# Fitting an antibody to a Campylobacter phage-associated protein

The target is a phage-associated protein of the BcepMu gp16 family from Campylobacter, or possibly one domain of it. Its binding site spans helices and adjoining loops, mixing charged side chains with hydrophobic surface.

Target sequence: MIKQYFKDNCISIRQWAKKHDLSERTTYMVINGQVLGEKNHATSRKVFEALLSEGIIKELPSALKSEREESKAS

The starting binder is an antibody Fv: VH: EVKLEESGGGLVQPGGSMKLSCAASGFDFEEYLMDWVRQSPEKGLEWVAEIFTKDNDYAIHYAESVKGRFTVSRDDSKSSVYLQMNSLRAEDTGIYYCSGEFPQYWGQGTLVTVSA VL: QVVLTQSPGIMSASPGEKVTITCSASSSDSFMYWFQQKPGTSPKLWIYSASNLASGVPARFRGSGSGTSYSLTISRMEAEDAATYYCQQIGDDSSTFGGGTKLEIK

Here is the predicted structure of the unmutated complex.
Amino acid sequence: MIKQYFKDNCISIRQWAKKHDLSERTTYMVINGQVLGEKNHATSRKVFEALLSEGIIKELPSALKSEREESKAS
Amino acid sequence: EVKLEESGGGLVQPGGSMKLSCAASGFDFEEYLMDWVRQSPEKGLEWVAEIFTKDNDYAIHYAESVKGRFTVSRDDSKSSVYLQMNSLRAEDTGIYYCSGEFPQYWGQGTLVTVSA
Amino acid sequence: QVVLTQSPGIMSASPGEKVTITCSASSSDSFMYWFQQKPGTSPKLWIYSASNLASGVPARFRGSGSGTSYSLTISRMEAEDAATYYCQQIGDDSSTFGGGTKLEIK
């Protein structure tokens, strides 16, 4: 779904990553569904947060929601 | 149906050269990063090289052990990825796989033997 | 360069036994993948993004960990699980595999 959004809107993964000051490889892997969100992985979390901020995804992956919930509770 | 086929392996003398090819079908090859991974009994699985898509300016990375000796390339019009291997050493011996749609699809591998 | 240390190198397990294979990374902020390989075949993606089972992988398998410490667990060993398991980390400009864990059935 994320990959199709980038294709449908003619968005360069490299330029989008640069726009958001993100790792190109991590951004590539997230967009292609190779990274689904890992607890305590700051680099991929930034990518998912950027996707959420642009409305490309509706919510963070479950693993990242759990991390956010733990942070909120403490 | 997805298929990756490596070819070009064989026996080569130390210091020699060899070029491997990987032909892909059954998926939109130009949209995916491609890797070369090799395997030997002594070292197990060892990542060798990767080449990104056009949207990432065909960025290339190599394992330190092969940098300067190996060159990866791709031809999207032929749905193929290549590995040019120069200055071959005994430690380069192994089965070479190409992998795409990381890491879902792997070829059957092609054997490279570097021996005097 | 990230170094992956798999442990143990070789182990045996009886049917029904719980199995744990570990993979330690020399640095954090990497993606961890696991592969299963049987003799004469290509490696197969088994676990991706540390904890997600690949398609067709039995539910008795589990991946866990984060940062520098990761594990693959089989809740109840089956004969078909005898194989070599490799972890792989994927960084920004490089990737490495662990040395492998050969799992044998008793």

Every structure here is predicted and every binding outcome inferred from those predictions, with nothing measured. Numbering is sequential along each chain. Binder residues carry VH or VL, and unlabelled residues belong to the target.

Initially, VH E50 forms a salt bridge with R25, VH L33 and VH F52 rest against Y28, and VL contributes contacts around M29. Each mutant is built on the baseline, the best design so far, and compared with it.

## The loops around R25 and Y28

VH D28 has no stable target contact, VH Y32 grazes Y28, and the VL G91 backbone hydrogen-bonds to R25. Assuming a mutant with VH D28→N, VH Y32→F and VL G91→H were built, would it outbind the baseline?

Result: Probably not; they are predicted to be even. VH N28 remains unengaged, and VH F32 only brushes K3 and Y28. VL H91 keeps the bond to R25, which uses its backbone.

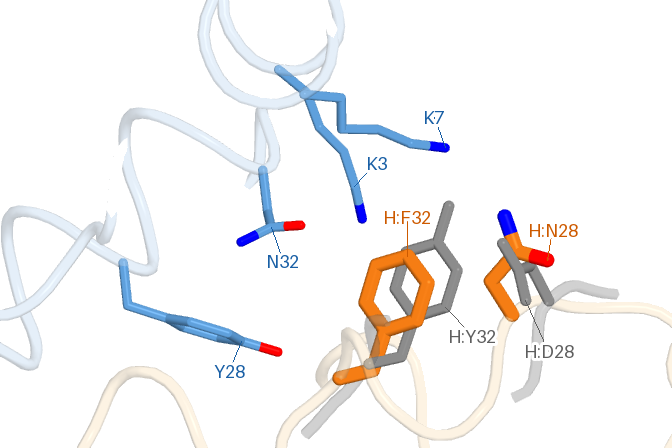
VH Y32→F and VH D28→N are shown with K3, K7, Y28 and N32, with old side chains gray, new ones orange and target residues blue. Only one of the repeated predictions is pictured each time, with dashes for its possible hydrogen bonds; the description keeps to bonds found in a majority of the models.

In CDR-H2, VH N56 lightly touches I13, R14 and E24. Does VH N56→T strengthen binding?

Result: No, predicted binding stays about the same. Threonine settles against I13, while VH E31 gains contact with K3 and VH F102 with G33. These additions apparently count for little.

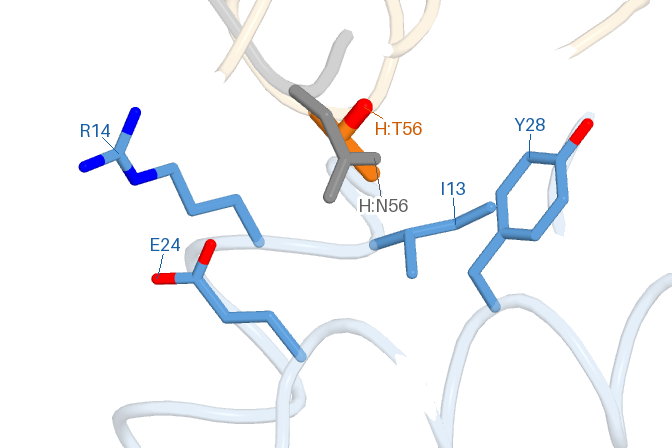
VH N56→T is shown with I13, R14, E24 and Y28.

In CDR-L3, VL S94 just reaches R25. Is the interaction likely to be reinforced by VL S94→T?

Result: No, it is expected to be left as is. A backbone hydrogen bond to R25 appears, but the side-chain chemistry hardly changes.

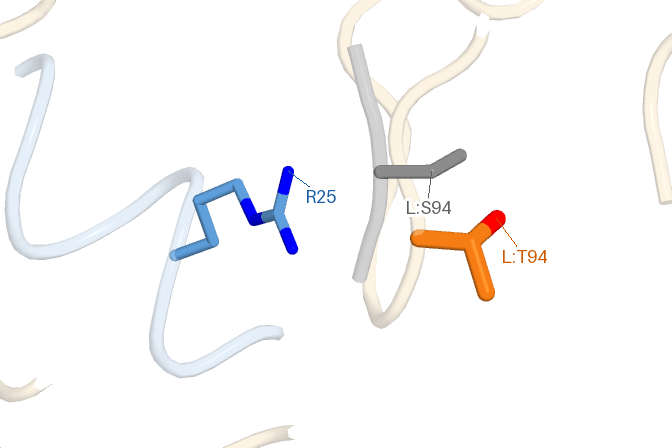
VL S94→T is shown with R25.

VH Y32 skims Y28, VH F102 in CDR-H3 lies against Q34, and VL S30 grazes H41. Would a mutant carrying VH Y32→I, VH F102→L and VL S30→A beat the baseline?

Result: Probably not; the prediction is a tie. Both VH contacts persist, and the VL A30 backbone bonds to H41. Q34 seems not to need an aromatic partner.

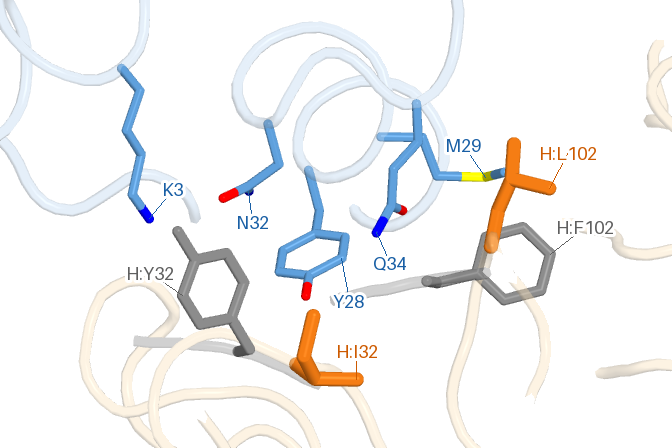
VH F102→L and VH Y32→I are shown with K3, Y28, M29, N32 and Q34.

VH Y32 brushes Y28, VL Y33 leans on M29, and VL D92 hydrogen-bonds to S23. Do VH Y32→R, VL Y33→H and VL D92→E strengthen binding?

Result: No, computed binding is about unchanged. VH R32 stays marginal and VL H33 loses M29. VL E92 keeps its bond and nestles against S23, while VH N56 gains Y28. Gains and losses may cancel.

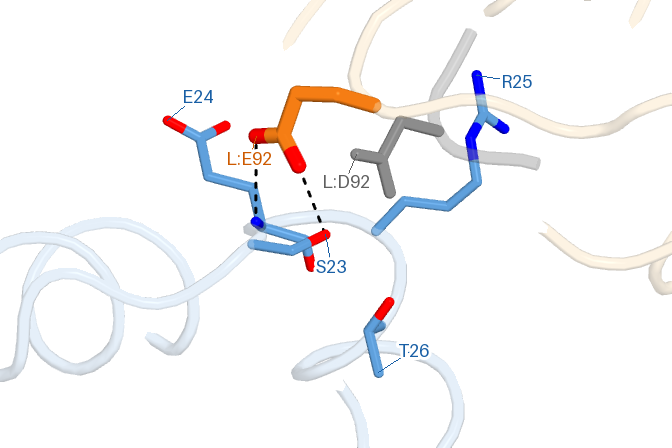
VL D92→E is shown with S23, E24, R25 and T26.

VL F31 in CDR-L1 sits against T26, M29, V35 and H41, while VH F102 meets Q34 and VL D92 bonds to S23. Are VH F102→Y, VL F31→W and VL D92→N likely to reinforce the interaction?

Result: No, it is predicted to hold level. Each replacement keeps its predecessor's partners, plausibly because the substitutions are conservative.

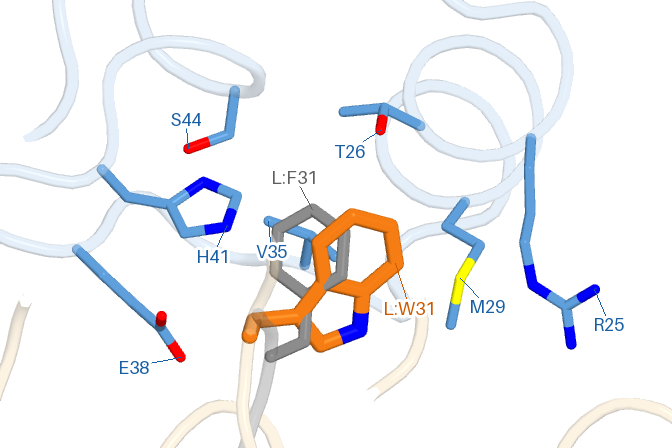
VL F31→W is shown with neighbours including T26, M29, V35 and H41.

VL D92→R reverses the charge of the residue bonded to S23. Would this mutant bind better than the baseline?

Result: Probably not; they are modelled as even. Arginine touches S23 without the hydrogen bond, and VL G91 loses its bond to R25. Neither bond appears essential here.

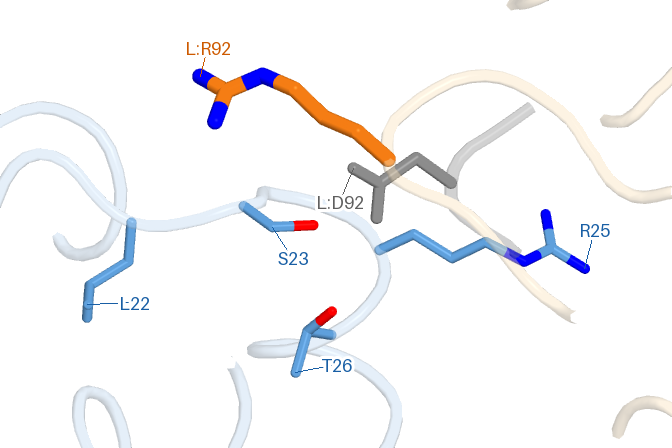
VL D92→R is shown with L22, S23, R25 and T26.

## CDR-H2 and the surface around I13

Return to VH N56, with its glancing contacts to I13, R14 and E24. Does VH N56→M strengthen binding?

Result: Yes, predicted binding strengthens greatly, and this mutant becomes the baseline. Methionine fits against I13, R14, E24 and Y28, and VH D55 gains a backbone-to-backbone hydrogen bond with R14. Even charged residues have hydrocarbon stems, so a flexible, nonpolar side chain probably fills this patch where the shorter asparagine and threonine cannot.

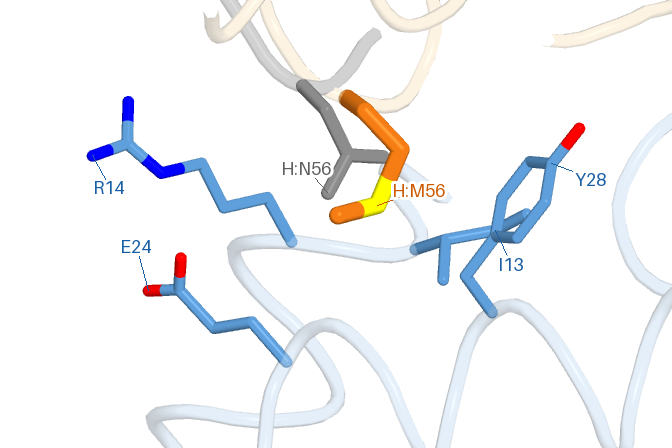
VH N56→M is shown with I13, R14, E24 and Y28.

VH M56 now occupies that patch, VH T53 grazes Y28, and VH F102 rests on Q34. Are VH T53→V, VH M56→E and VH F102→H likely to reinforce the interaction?

Result: No, they are predicted to undermine it. VH E56 hydrogen-bonds to S12 and the backbone of I13 and R14, but no longer lies against E24. VH V53 still grazes Y28, VH H102 makes only faint contacts, VH D55 loses I13, and VH F52 loses R25. Placing a charge near E24 may cost more than the new bonds repay, though no substitution is isolated.

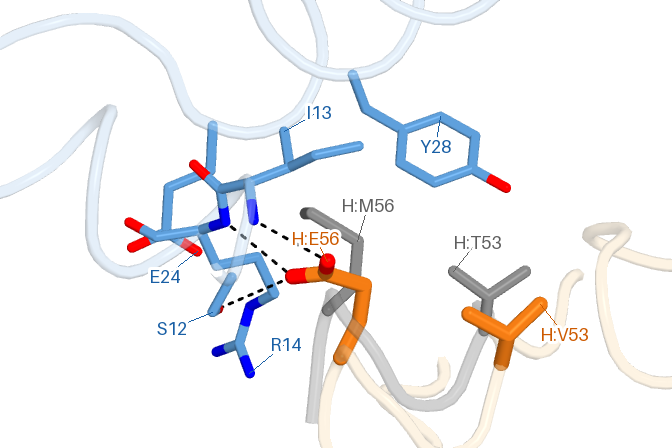
VH M56→E and VH T53→V are shown with S12, I13, R14, E24 and Y28.

## VL and CDR-H3 beside R25 and Q34

VL G91 holds R25 through its backbone. Assuming VL G91→T were built, would it beat the baseline?

Result: Probably not; predicted binding is even. The backbone bond survives, so glycine seems dispensable. Added hydrogen bonds from VL D29 to T43 and VL D92 to R25 bring no evident benefit.

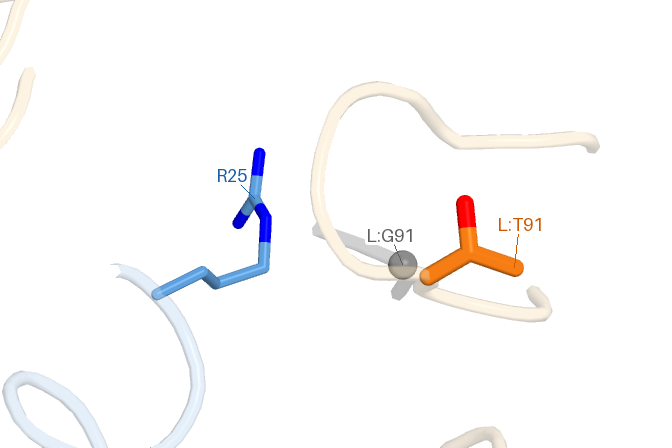
VL G91→T is shown with R25.

In this baseline, VL Y33 only skims M29 and Q34. Does VL Y33→Q strengthen binding?

Result: No, modelled binding stays about the same. Glutamine and VH E101 both hydrogen-bond to Q34, among other gains, but VH E31 loses a salt bridge with K7. The changes may offset each other.

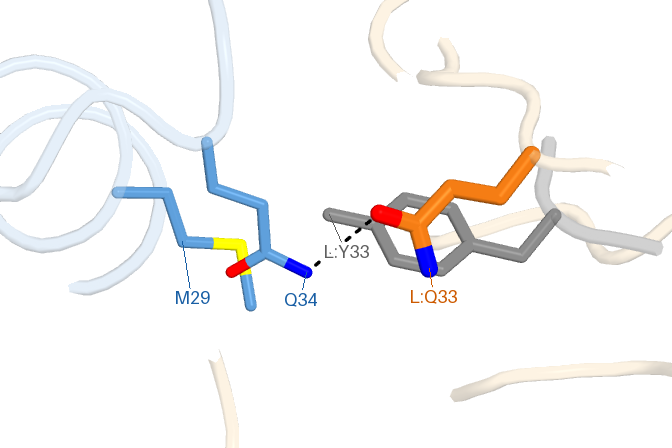
VL Y33→Q is shown with M29 and Q34.

VH F102 still lies against Q34. Is VH F102→L alone likely to reinforce the interaction?

Result: No, the prediction leaves it as is. Leucine maintains the contact, again suggesting that the ring is optional.

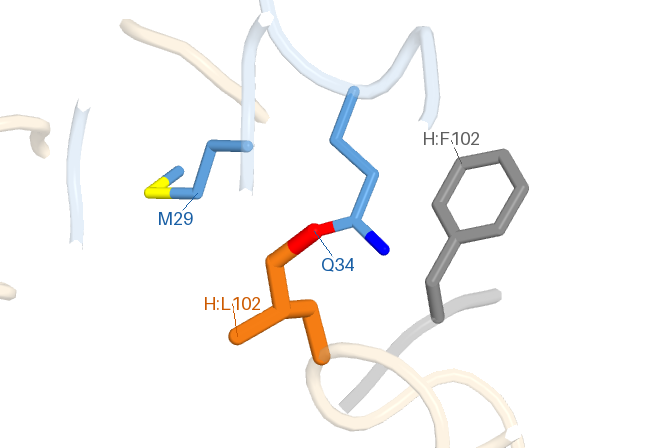
VH F102→L is shown with M29 and Q34, with the old binder overlaid on the new pose.

## CDR-H2 and the wider interface

VH D57 rests against R14. Would the mutant VH D57→W outbind the baseline?

Result: Probably not; it is predicted to fall short. Tryptophan still meets R14, but VH D55 loses its backbone bonds to I13 and R14. The bulky ring may displace the loop, and it removes a negative charge beside arginine. New VL contacts apparently do not compensate.

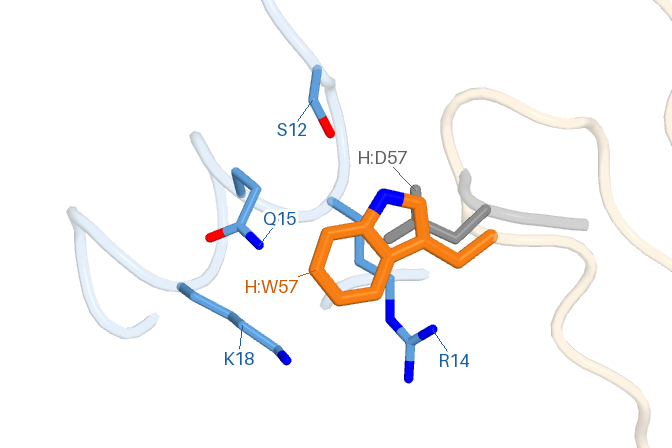
VH D57→W is shown with S12, R14, Q15 and K18.

VH D55 forms a salt bridge with K3, touches I13 and pairs its backbone with those of I13 and R14. Does VH D55→P strengthen binding?

Result: No, expected binding is much the same. Proline gives up the salt bridge, keeps the other contacts and adds a backbone bond to S12. The charge therefore seems unnecessary.

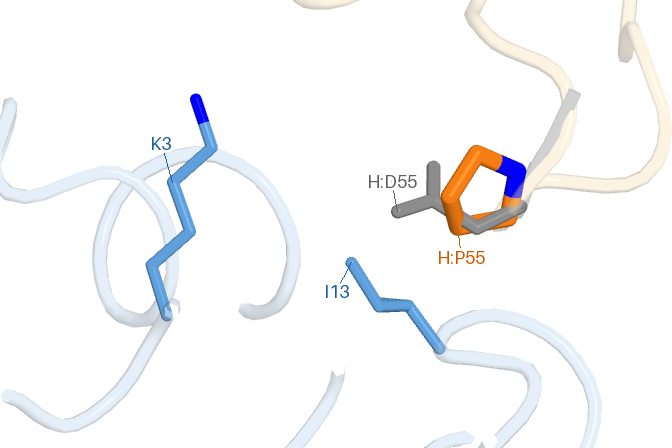
VH D55→P is shown with K3 and I13.

VH F52 lies against R25 and Y28. VL Y33 brushes M29 and Q34, and VL S49 in CDR-L2 grazes Q34, V35 and E38. Are VH F52→P, VL Y33→S and VL S49→R likely to reinforce the interaction?

Result: No, the computed interaction weakens. VL R49 gains a salt bridge with E38 and a bond to the Q34 backbone, but VH P52 and VL S33 make no lasting contact. Backbone bonds from VH D55 to R14 and VL G91 to R25 also disappear. Lost aromatic packing is a plausible cause, though the effects cannot be separated.

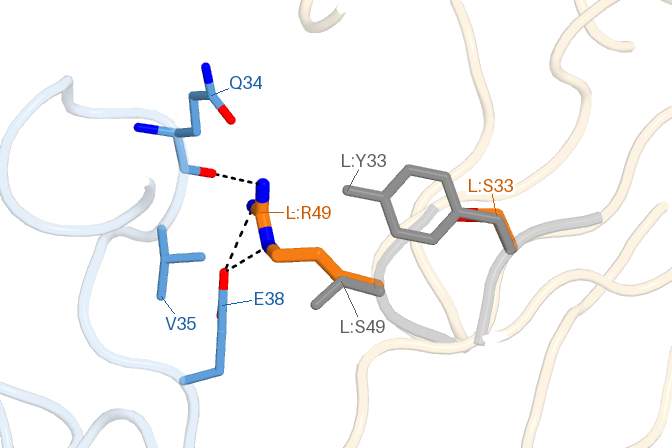
VL S49→R and VL Y33→S are shown with Q34, V35 and E38, with the old binder overlaid on the new pose.

VH M56 contacts I13, R14, E24 and Y28. In CDR-H3, VH E101 skims R25, Y28 and Q34, and VH F102 rests on Q34. Would a mutant with VH M56→N, VH E101→D and VH F102→D beat the baseline?

Result: Probably not; it is expected to bind less well. VH N56 hydrogen-bonds to E24 and the R14 backbone but loses Y28, and VH D55 loses its bond to R14. VH D101 engages Y28, while VH D102 scarcely reaches Q34. Methionine's earlier effect makes its removal the likeliest cause.

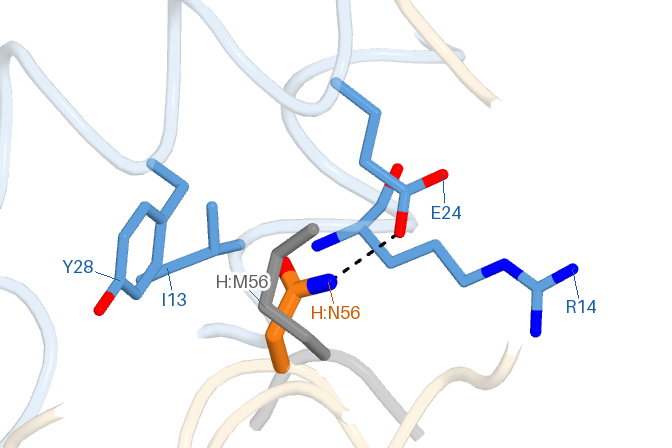
VH M56→N is shown with I13, R14, E24 and Y28.

## The flanks at E38 and K7

VL F31 sits against T26, M29, V35 and H41. Does VL F31→T strengthen binding?

Result: Yes, predicted binding strengthens, and this mutant becomes the baseline. Threonine keeps V35 and hydrogen-bonds to E38. VL D29 bonds to T43 and VL Y48 reaches L36, although VH D55 loses contacts with I13 and R14. A small hydroxyl-bearing residue may let VL settle against this target loop better than phenylalanine or tryptophan does.

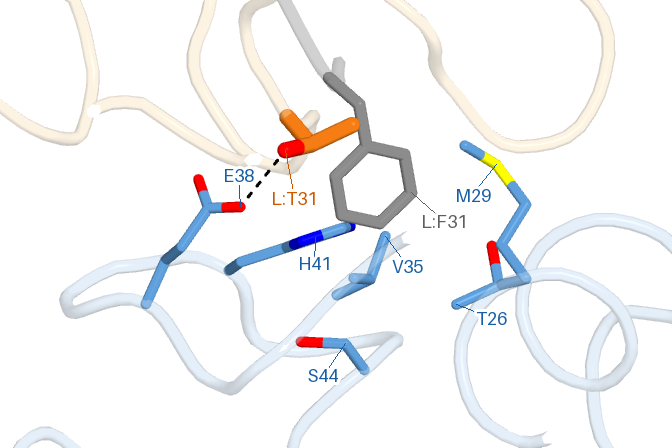
VL F31→T is shown with T26, M29, V35, E38, H41 and S44.

The VH D55 backbone now bonds to S12, VH F102 lies against G33 and Q34, and VL I90 touches M29. Are VH D55→L, VH F102→D and VL I90→V likely to reinforce the interaction?

Result: Yes, it is predicted to be reinforced, and all three carry forward. VH L55 nestles against K7 and I13 and bonds backbone to backbone with I13. VH D102 hydrogen-bonds to Y28 while retaining Q34, and VL V90 keeps M29. VH D57 trades a salt bridge with R14 for a bond to S12, VH A59 meets R14, VH H61 bonds to E24, and VL D29 releases T43. Added nonpolar packing may help, but no single substitution can take the credit.

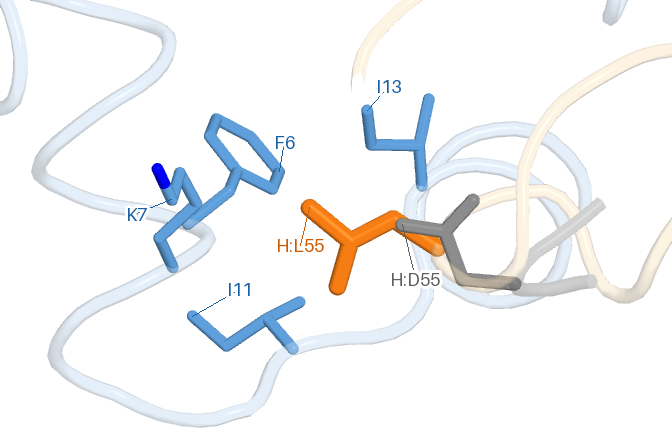
VH D55→L is shown with F6, K7, I11 and I13.

## The whole interface

The best design overall combines VH D55→L, VH N56→M, VH F102→D, VL F31→T and VL I90→V, and is predicted to bind far better than the start.

Its sequence: VH: EVKLEESGGGLVQPGGSMKLSCAASGFDFEEYLMDWVRQSPEKGLEWVAEIFTKLMDYAIHYAESVKGRFTVSRDDSKSSVYLQMNSLRAEDTGIYYCSGEDPQYWGQGTLVTVSA VL: QVVLTQSPGIMSASPGEKVTITCSASSSDSTMYWFQQKPGTSPKLWIYSASNLASGVPARFRGSGSGTSYSLTISRMEAEDAATYYCQQVGDDSSTFGGGTKLEIK

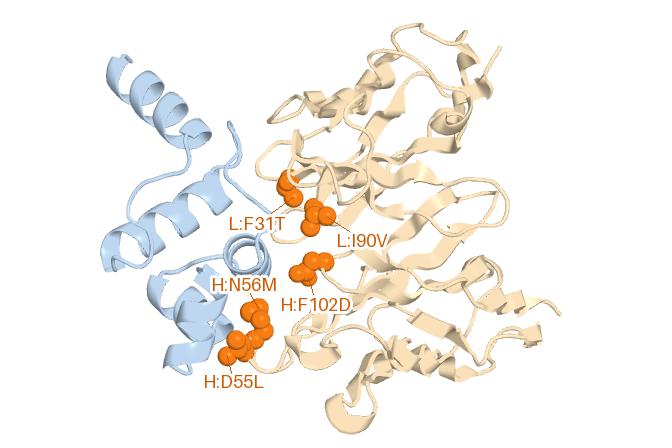
The final complex shows the target in pale blue, the binder in pale orange and side chains differing from the start as orange spheres.

What does this target want from a binder? The predictions most clearly favor a long, nonpolar side chain at VH 56, where methionine spans I13, R14, E24 and Y28. They also favor small, polar threonine at VL 31, facing V35 and E38. Leucine at VH 55, aspartate at VH 102 and valine at VL 90 are supported only as a group.

The modelled core keeps acidic VH E50 against R25, with hydrophobic VH L33 and aromatic VH F52 against Y28, though none is tested alone. VH 32, VL 91 and VL 92 tolerate varied chemistry. The predictions disfavor tryptophan at VH 57 and, less certainly because other substitutions accompany them, glutamate at VH 56 and proline at VH 52. They favor preserving the close fit of CDR-H2 over adding hydrogen bonds at its expense.